Side-chain swaps in a minibinder against an archaeal RNA-processing protein

The target was an RNA-processing protein from an Altiarchaeales archaeon, or possibly one domain of it.

Target sequence: MQYISIPEERLGVLLKSKREIENKTGTKITVQDTQVSIDGDALNEWIARDIVEAIGSGFEPNIALTLLNENQIFELISIKDFSTSKKDFERRKSRIIGTKGKVIRNLERLTQTKIRVHDKTVGIIGSHEDVHLAKEAILSILSGSKHSTAYRMIEKELKRRELFEF

Starting binder sequence: MSSKKKTKEELIEMIAEALEAIKDILEALAAYLESVEKGGEEPNPHEISSYKTSLLHYMKILARLIKELREAIEEE

In silico complex, binder last:
Amino acid sequence: MQYISIPEERLGVLLKSKREIENKTGTKITVQDTQVSIDGDALNEWIARDIVEAIGSGFEPNIALTLLNENQIFELISIKDFSTSKKDFERRKSRIIGTKGKVIRNLERLTQTKIRVHDKTVGIIGSHEDVHLAKEAILSILSGSKHSTAYRMIEKELKRRELFEF
Amino acid sequence: MSSKKKTKEELIEMIAEALEAIKDILEALAAYLESVEKGGEEPNPHEISSYKTSLLHYMKILARLIKELREAIEEE
Repeated sequence: MQYISIPEERLGVLLKSKREIENKTGTKITVQDTQVSIDGDALNEWIARDIVEAIGSGFEPNIALTLLNENQIFELISIKDFSTSKKDFERRKSRIIGTKGKVIRNLERLTQTKIRVHDKTVGIIGSHEDVHLAKEAILSILSGSKHSTAYRMIEKELKRRELFEF
Repeated sequence: MSSKKKTKEELIEMIAEALEAIKDILEALAAYLESVEKGGEEPNPHEISSYKTSLLHYMKILARLIKELREAIEEE
């Protein structure tokens, strides 16, 4: 049995999708306040936990459910891990979002991932290699690197992959 | 519908590849943890998260392949 907490404001989204998640993972999900318990076979519990955590981190249920596919992975980054104060936290969070969400949209386009910022976290869903590339870029930006440096790093890695696949 | 059904030998090879990936991840994690211990540091949570996520990825692949292999055996 797995236990997880999600933000209160995401409970409604989770409850609306609860039955579909249970059916597709073969698990039983029980929600009490912000506490979610998941019961089933061990691996199915972990998959369901990823789906629930993705919903809690801001993903729409249809995107979170793609984690049933073994080629889709979920990563969660705590913005708080990089900050020394509440003011510093808000600054770093603002750098990841960018004006009108432009930074998030650029990262999604460049890496072919889905990215959501909610409360204190950045969640990433996509293929194994793409998520790790997006995570590296996000960690770089959170650590203080310029956005252009992170974008060039992504583009360089994508070109390397094309040559290797040839 | 799987019109391109994999043979038992193809499934066994894919399982072997998934197991080798898992083994490599576990070896890298063990080496990382030893390096951190020798340096008197605590593990970086983002490194730990990467190892966990990669491991779960291949565990999902392995579980599906084992299920497919069992089904292929039962059909004979």

All structures and binding outcomes described here were computed, not measured.

1. The first mutant combined S54F, L56D and R64A, and its predicted binding was greatly reduced. In the parent (the best design so far, here the starting binder), S54 hydrogen-bonded to target H128, L56 lay against target W46, and R64 formed a salt bridge with target E70. The mutant could not be placed reliably on the target. Each swap removed chemistry suited to its partner, so none could be singled out, and all were discarded.

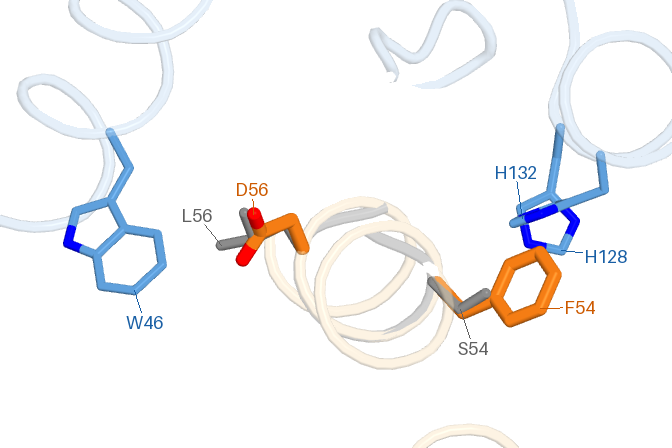
S54F and L56D laid onto the parent's pose near target W46, H128 and H132, with old side chains gray, new ones orange and target residues blue. These views use one predicted model apiece and draw its polar contacts as dashes; the text counts only contacts that most of the models share.

2. H46I, S50I and I61L together had a strongly negative predicted effect. Binder H46 had rested against target F82 and L139, with a backbone hydrogen bond to K135, while S50 bonded to target K135 and I61 touched target E70. Isoleucine has no hydroxyl to replace that of S50, which may have mattered, but the mutant's position was too uncertain to tell. The parent was kept.

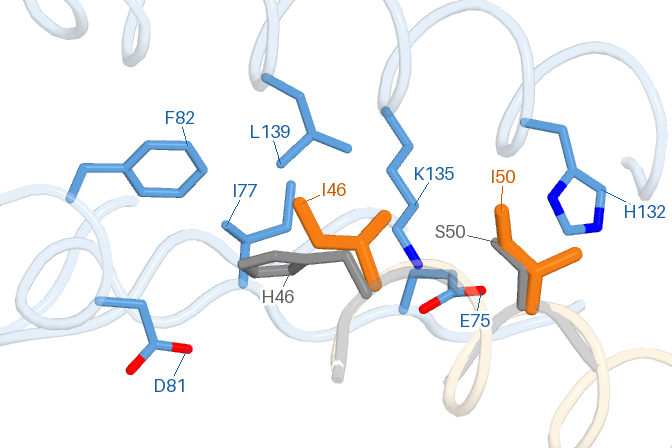
H46I and S50I overlaid on the parent's pose, with target F82, K135 and L139.

3. With S49D, H57F and I61A, predicted binding was sharply reduced, and the parent stayed. Binder S49 had hydrogen-bonded to target E75, which an aspartate would tend to repel. H57 had sat against target I73 and H128 and bonded to the backbone of E70, a bond that a phenyl ring cannot make. Alanine also shortened the side chain that touched E70 from position 61. No dependable complex emerged to separate these possibilities.

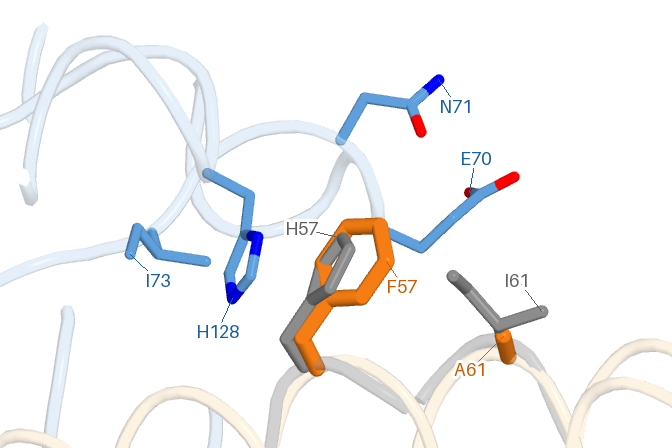
H57F and I61A laid onto the parent's pose beside target E70, I73 and H128.

4. K60R left predicted binding essentially unchanged. The lysine had lain along target I47 and E70 and hydrogen-bonded to the backbone of L67 and Q72. Arginine held most of these contacts, exchanged the Q72 bond for one to the L68 backbone, and reached target L43. Either long, positive side chain apparently could donate hydrogen bonds to this stretch of backbone. Lysine was retained.

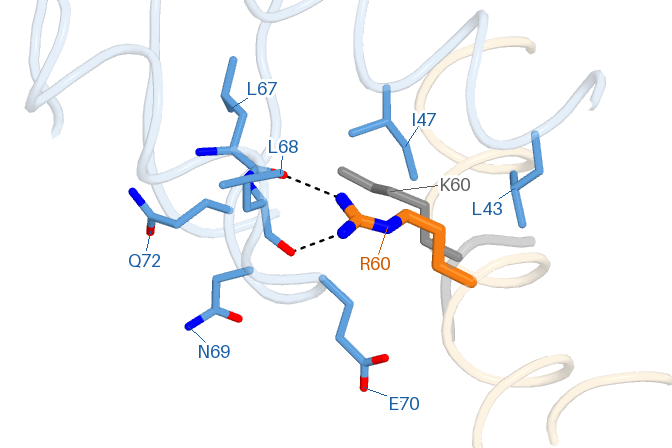
K60R among target L43, I47, L67, L68, E70 and Q72.

5. The predicted effect of S49L, S54Q and K60Y was strongly negative. Leucine could not supply the hydrogen bond to target E75, glutamine put a longer side chain beside target H128, and tyrosine replaced the flexible lysine with a rigid, uncharged ring. Any of these might explain why the mutant found no reliable placement, and none was carried forward.

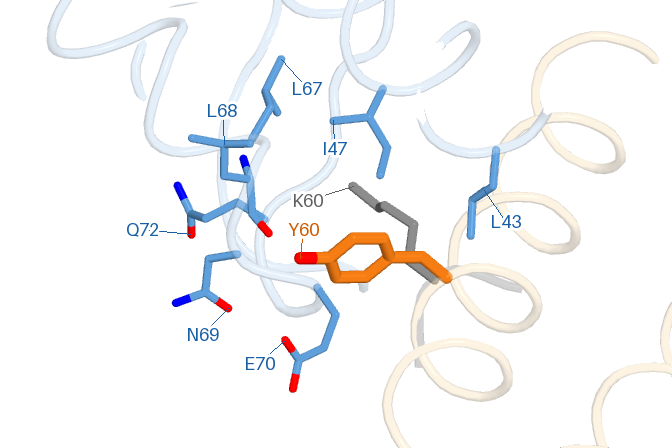
K60Y overlaid on the parent's pose, with target I47, L67, E70 and Q72.

6. Pairing S50A with R64D greatly reduced predicted binding. Alanine removed the hydroxyl that had bonded to target K135, and aspartate put a negative charge where arginine had paired with target E70. Repulsion was plausible, although no trustworthy complex was obtained to show it. The parent remained in place.

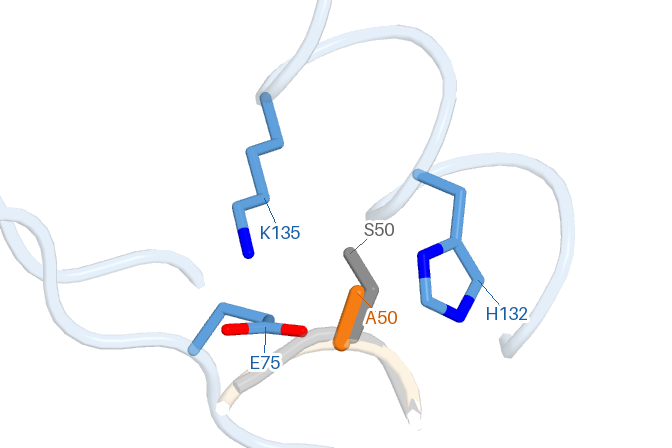
S50A laid onto the parent's pose near target E75, H132 and K135.

7. R64S alone had a large negative predicted effect and was discarded. Serine is too short and lacks the charge to reproduce the arginine's contact and salt bridge with target E70, and the binder's placement became uncertain. This suggested that the interface depended on that pairing, and that losing R64 could have been enough to account for mutants 1 and 6.

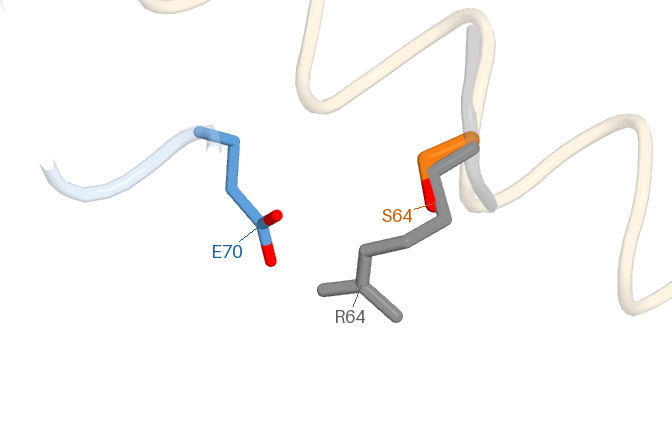
R64S overlaid on the parent's pose next to target E70.

8. Predicted binding was improved by S54D. Where serine had hydrogen-bonded to target H128, aspartate bonded to both H128 and H132. A carboxylate can accept hydrogen bonds through either oxygen, which suits neighboring histidines, and the added link to H132 probably explained the gain. This mutant became the parent.

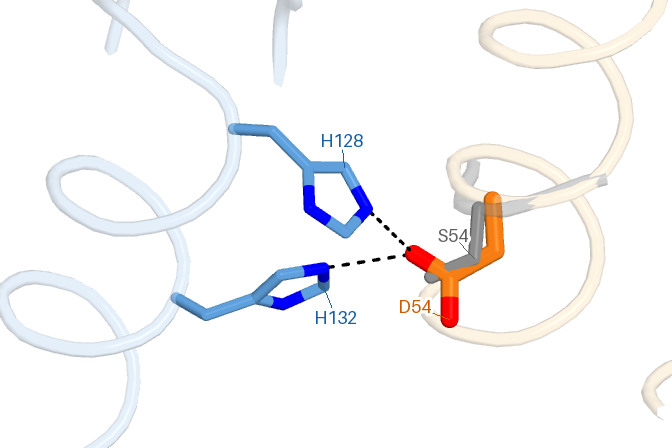
S54D with target H128 and H132.

9. K60N reduced predicted binding severely. In the current parent, K60 ran along target I47 and E70 to bond with the backbone of L67, N69 and Q72. The asparagine mutant had no well-defined position on the target. Since arginine had been tolerated, the site seemed to need length, positive charge or both, beyond the ability to hydrogen-bond. K60 stayed.

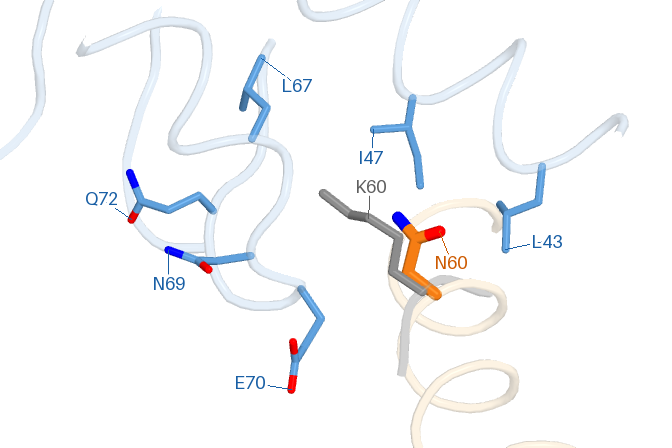
K60N laid onto the parent's pose among target I47, L67, N69, E70 and Q72.

10. After K52R, predicted binding was about the same. The lysine had only grazed target W46, whereas arginine lay against it and formed a salt bridge with target D50. The arginine also sat near the positive charge of target R49, which may have offset these gains. The swap was not adopted.

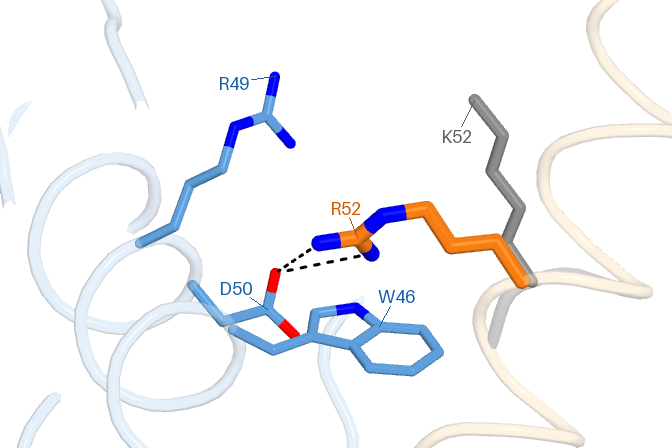
K52R beside target W46, R49 and D50.

11. The predicted effect of S50T with T53S was positive. T50 preserved the hydrogen bond to target K135. S53 preserved the bond to target E75 but lost the threonine's close packing against I73 and E75. In effect, a methyl group was added at one position and removed at the other, with both hydroxyls intact. The contacts did not explain the gain or show which swap produced it, and both entered the parent.

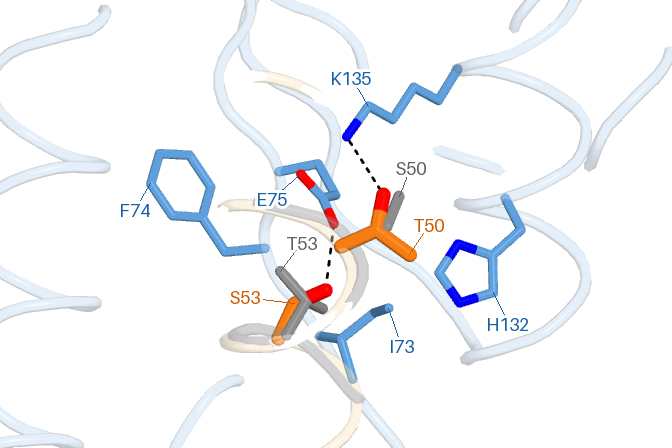
S50T and T53S with target I73, E75, H132 and K135.

12. The reversal D54S left predicted binding effectively unchanged. Serine still hydrogen-bonded to target H128 but lacked the aspartate's packing against it and its bond to H132. Meanwhile, binder S53 picked up a bond to H132. That compensation may explain why aspartate had helped in mutant 8 yet was dispensable here. The parent kept D54 for the time being.

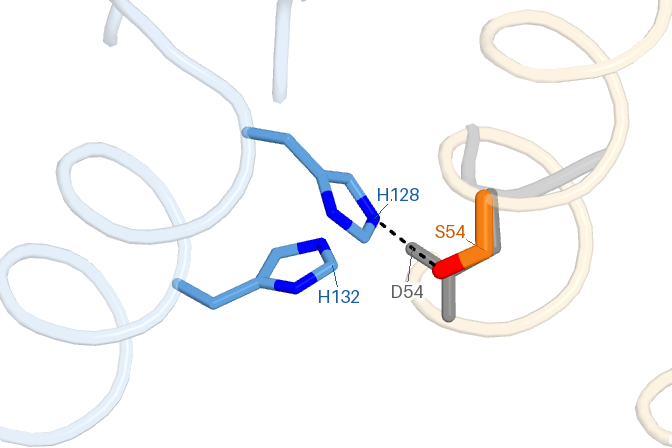
D54S near target H128 and H132.

13. For Y58E, M59F and K60Y together, predicted binding was greatly reduced, with no credible arrangement of the complex. Binder Y58 had made no lasting contact with the target, and M59 had only brushed target L43. The loss of K60 and its bonds to the target backbone was therefore the leading suspect, in line with mutant 9, though the swaps were not tested separately. All were dropped.

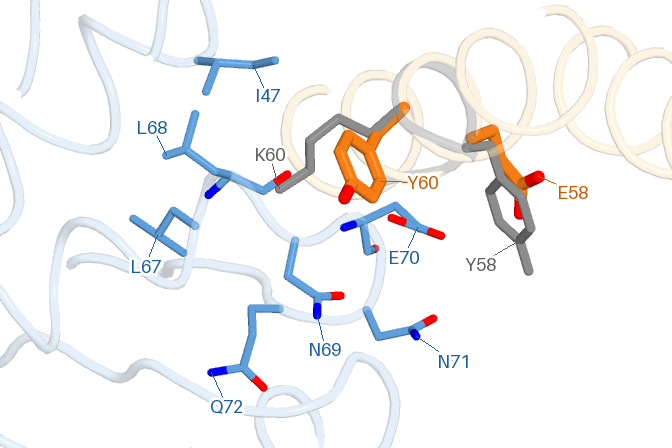
K60Y and Y58E overlaid on the parent's pose, with target I47, L67, N69, E70 and Q72.

14. K52R, tried on the updated parent, had a neutral predicted effect. This time both lysine and arginine lay near target R49, and arginine again added a salt bridge to target D50. The contacts left the lack of benefit unexplained, but they showed that a new salt bridge need not improve a prediction. K52 was retained.

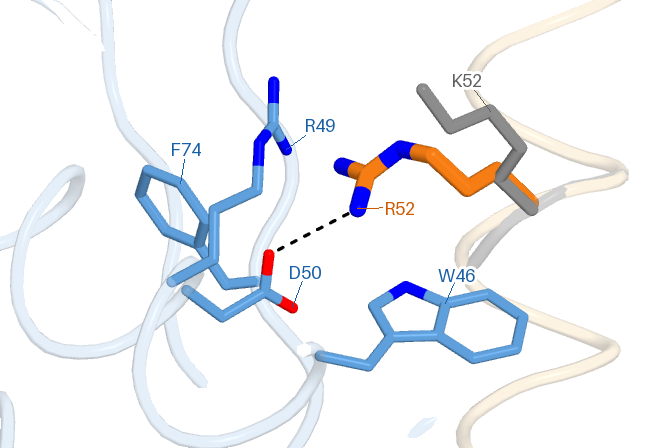
K52R with target W46, R49, D50 and F74.

15. Combining H46Y, D54S and M59L improved predicted binding. Y46 kept the histidine's contacts with target F82 and L139 and its backbone bond to K135. It also pressed against target I77, D81 and K135 and hydrogen-bonded to D81 and the backbone of S78. A larger ring tipped with a hydroxyl suited this mixed nonpolar and polar patch. S54 held on to target H128 but not H132, and L59 settled against target W46, where methionine had only skimmed L43. Tyrosine was the likeliest contributor, especially as D54S had been neutral alone, but its effect was not isolated. The whole set was carried forward.

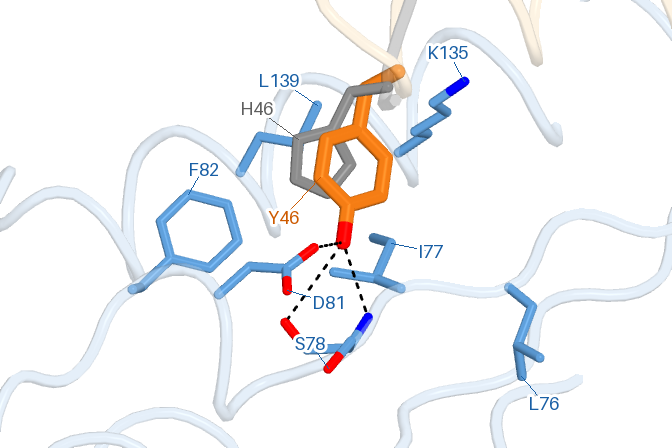
H46Y among target I77, S78, D81, F82, K135 and L139.

16. Predicted binding was virtually unchanged by A63M. Methionine made fuller contact with target L43 than alanine had, while binder L59 shifted from target W46 to L43. Nonpolar contact seemed to have been redistributed with little net benefit, so the parent kept A63.

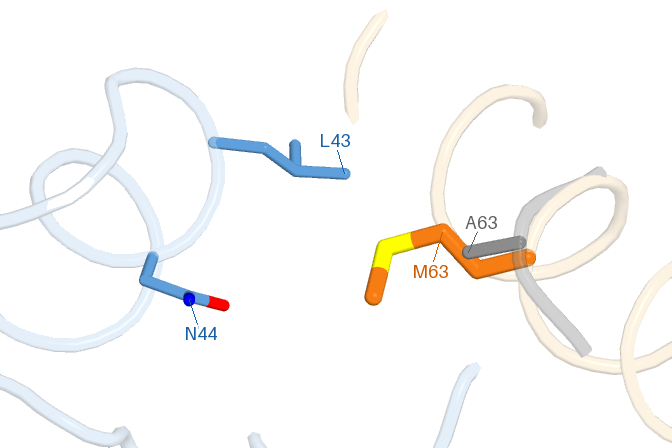
A63M next to target L43 and N44.

17. P45K had a positive predicted effect. Proline had made no persistent contact with the target, whereas lysine formed a salt bridge with target D81, already a partner of binder Y46. The added charge pair was a plausible cause of the gain, which came even though L59 lost its contact with target W46. The swap was kept.

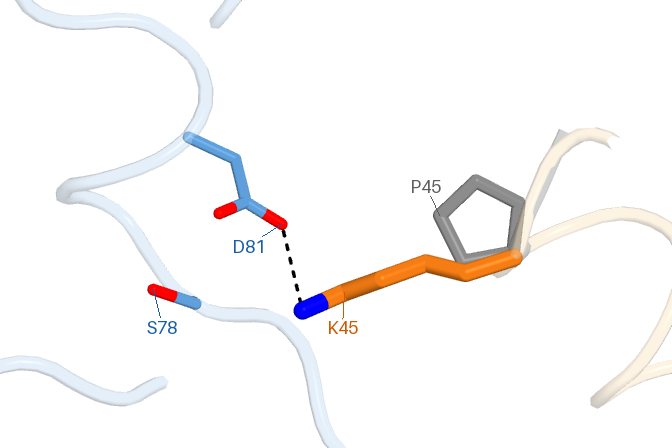
P45K with target S78 and D81.

Mutant 17 was the best design overall, with a confidently modelled interface and predicted binding greatly improved over the start. It carried P45K, H46Y, S50T, T53S and M59L, and position 54 had returned to serine.

Final binder sequence: MSSKKKTKEELIEMIAEALEAIKDILEALAAYLESVEKGGEEPNKYEISTYKSSLLHYLKILARLIKELREAIEEE

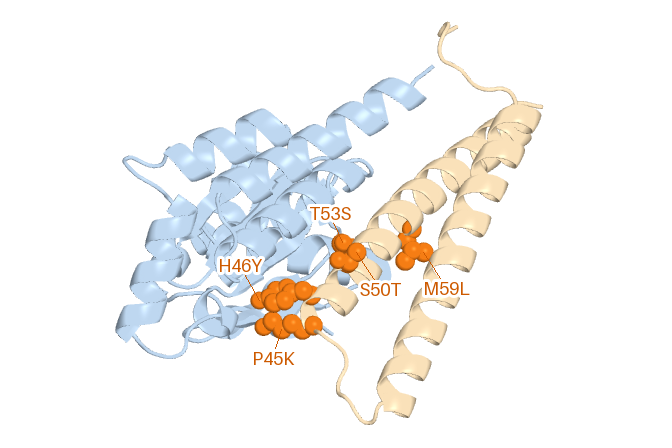
The whole final complex, with the target pale blue, the binder pale orange and side chains that differ from the start as orange spheres.

The predictions favored a binder whose second helix presented long, positive side chains at positions 60 and 64. Lysine or arginine at 60 reached the target backbone around L67, and R64 paired with target E70. At the other end of the interface, they favored K45 opposite target D81 and, as part of a combined swap, Y46 against target I77, F82 and L139.

Between these ends, the preferred designs had small polar side chains: S49, T50 and S53 served target E75, K135 and H132, and serine or aspartate at 54 served target H128. They also retained L56 against target W46, H57 against target I73 and H128, and I61 against target E70, although these residues were never changed alone.

The clearest swaps to avoid were those putting a short, uncharged side chain at 60 or 64. Tyrosine at 60 and hydrophobic replacements for the central serines also appeared only in mutants with much weaker predicted binding, though always alongside other swaps. Extra contacts from arginine at 52 or methionine at 63 brought no predicted advantage.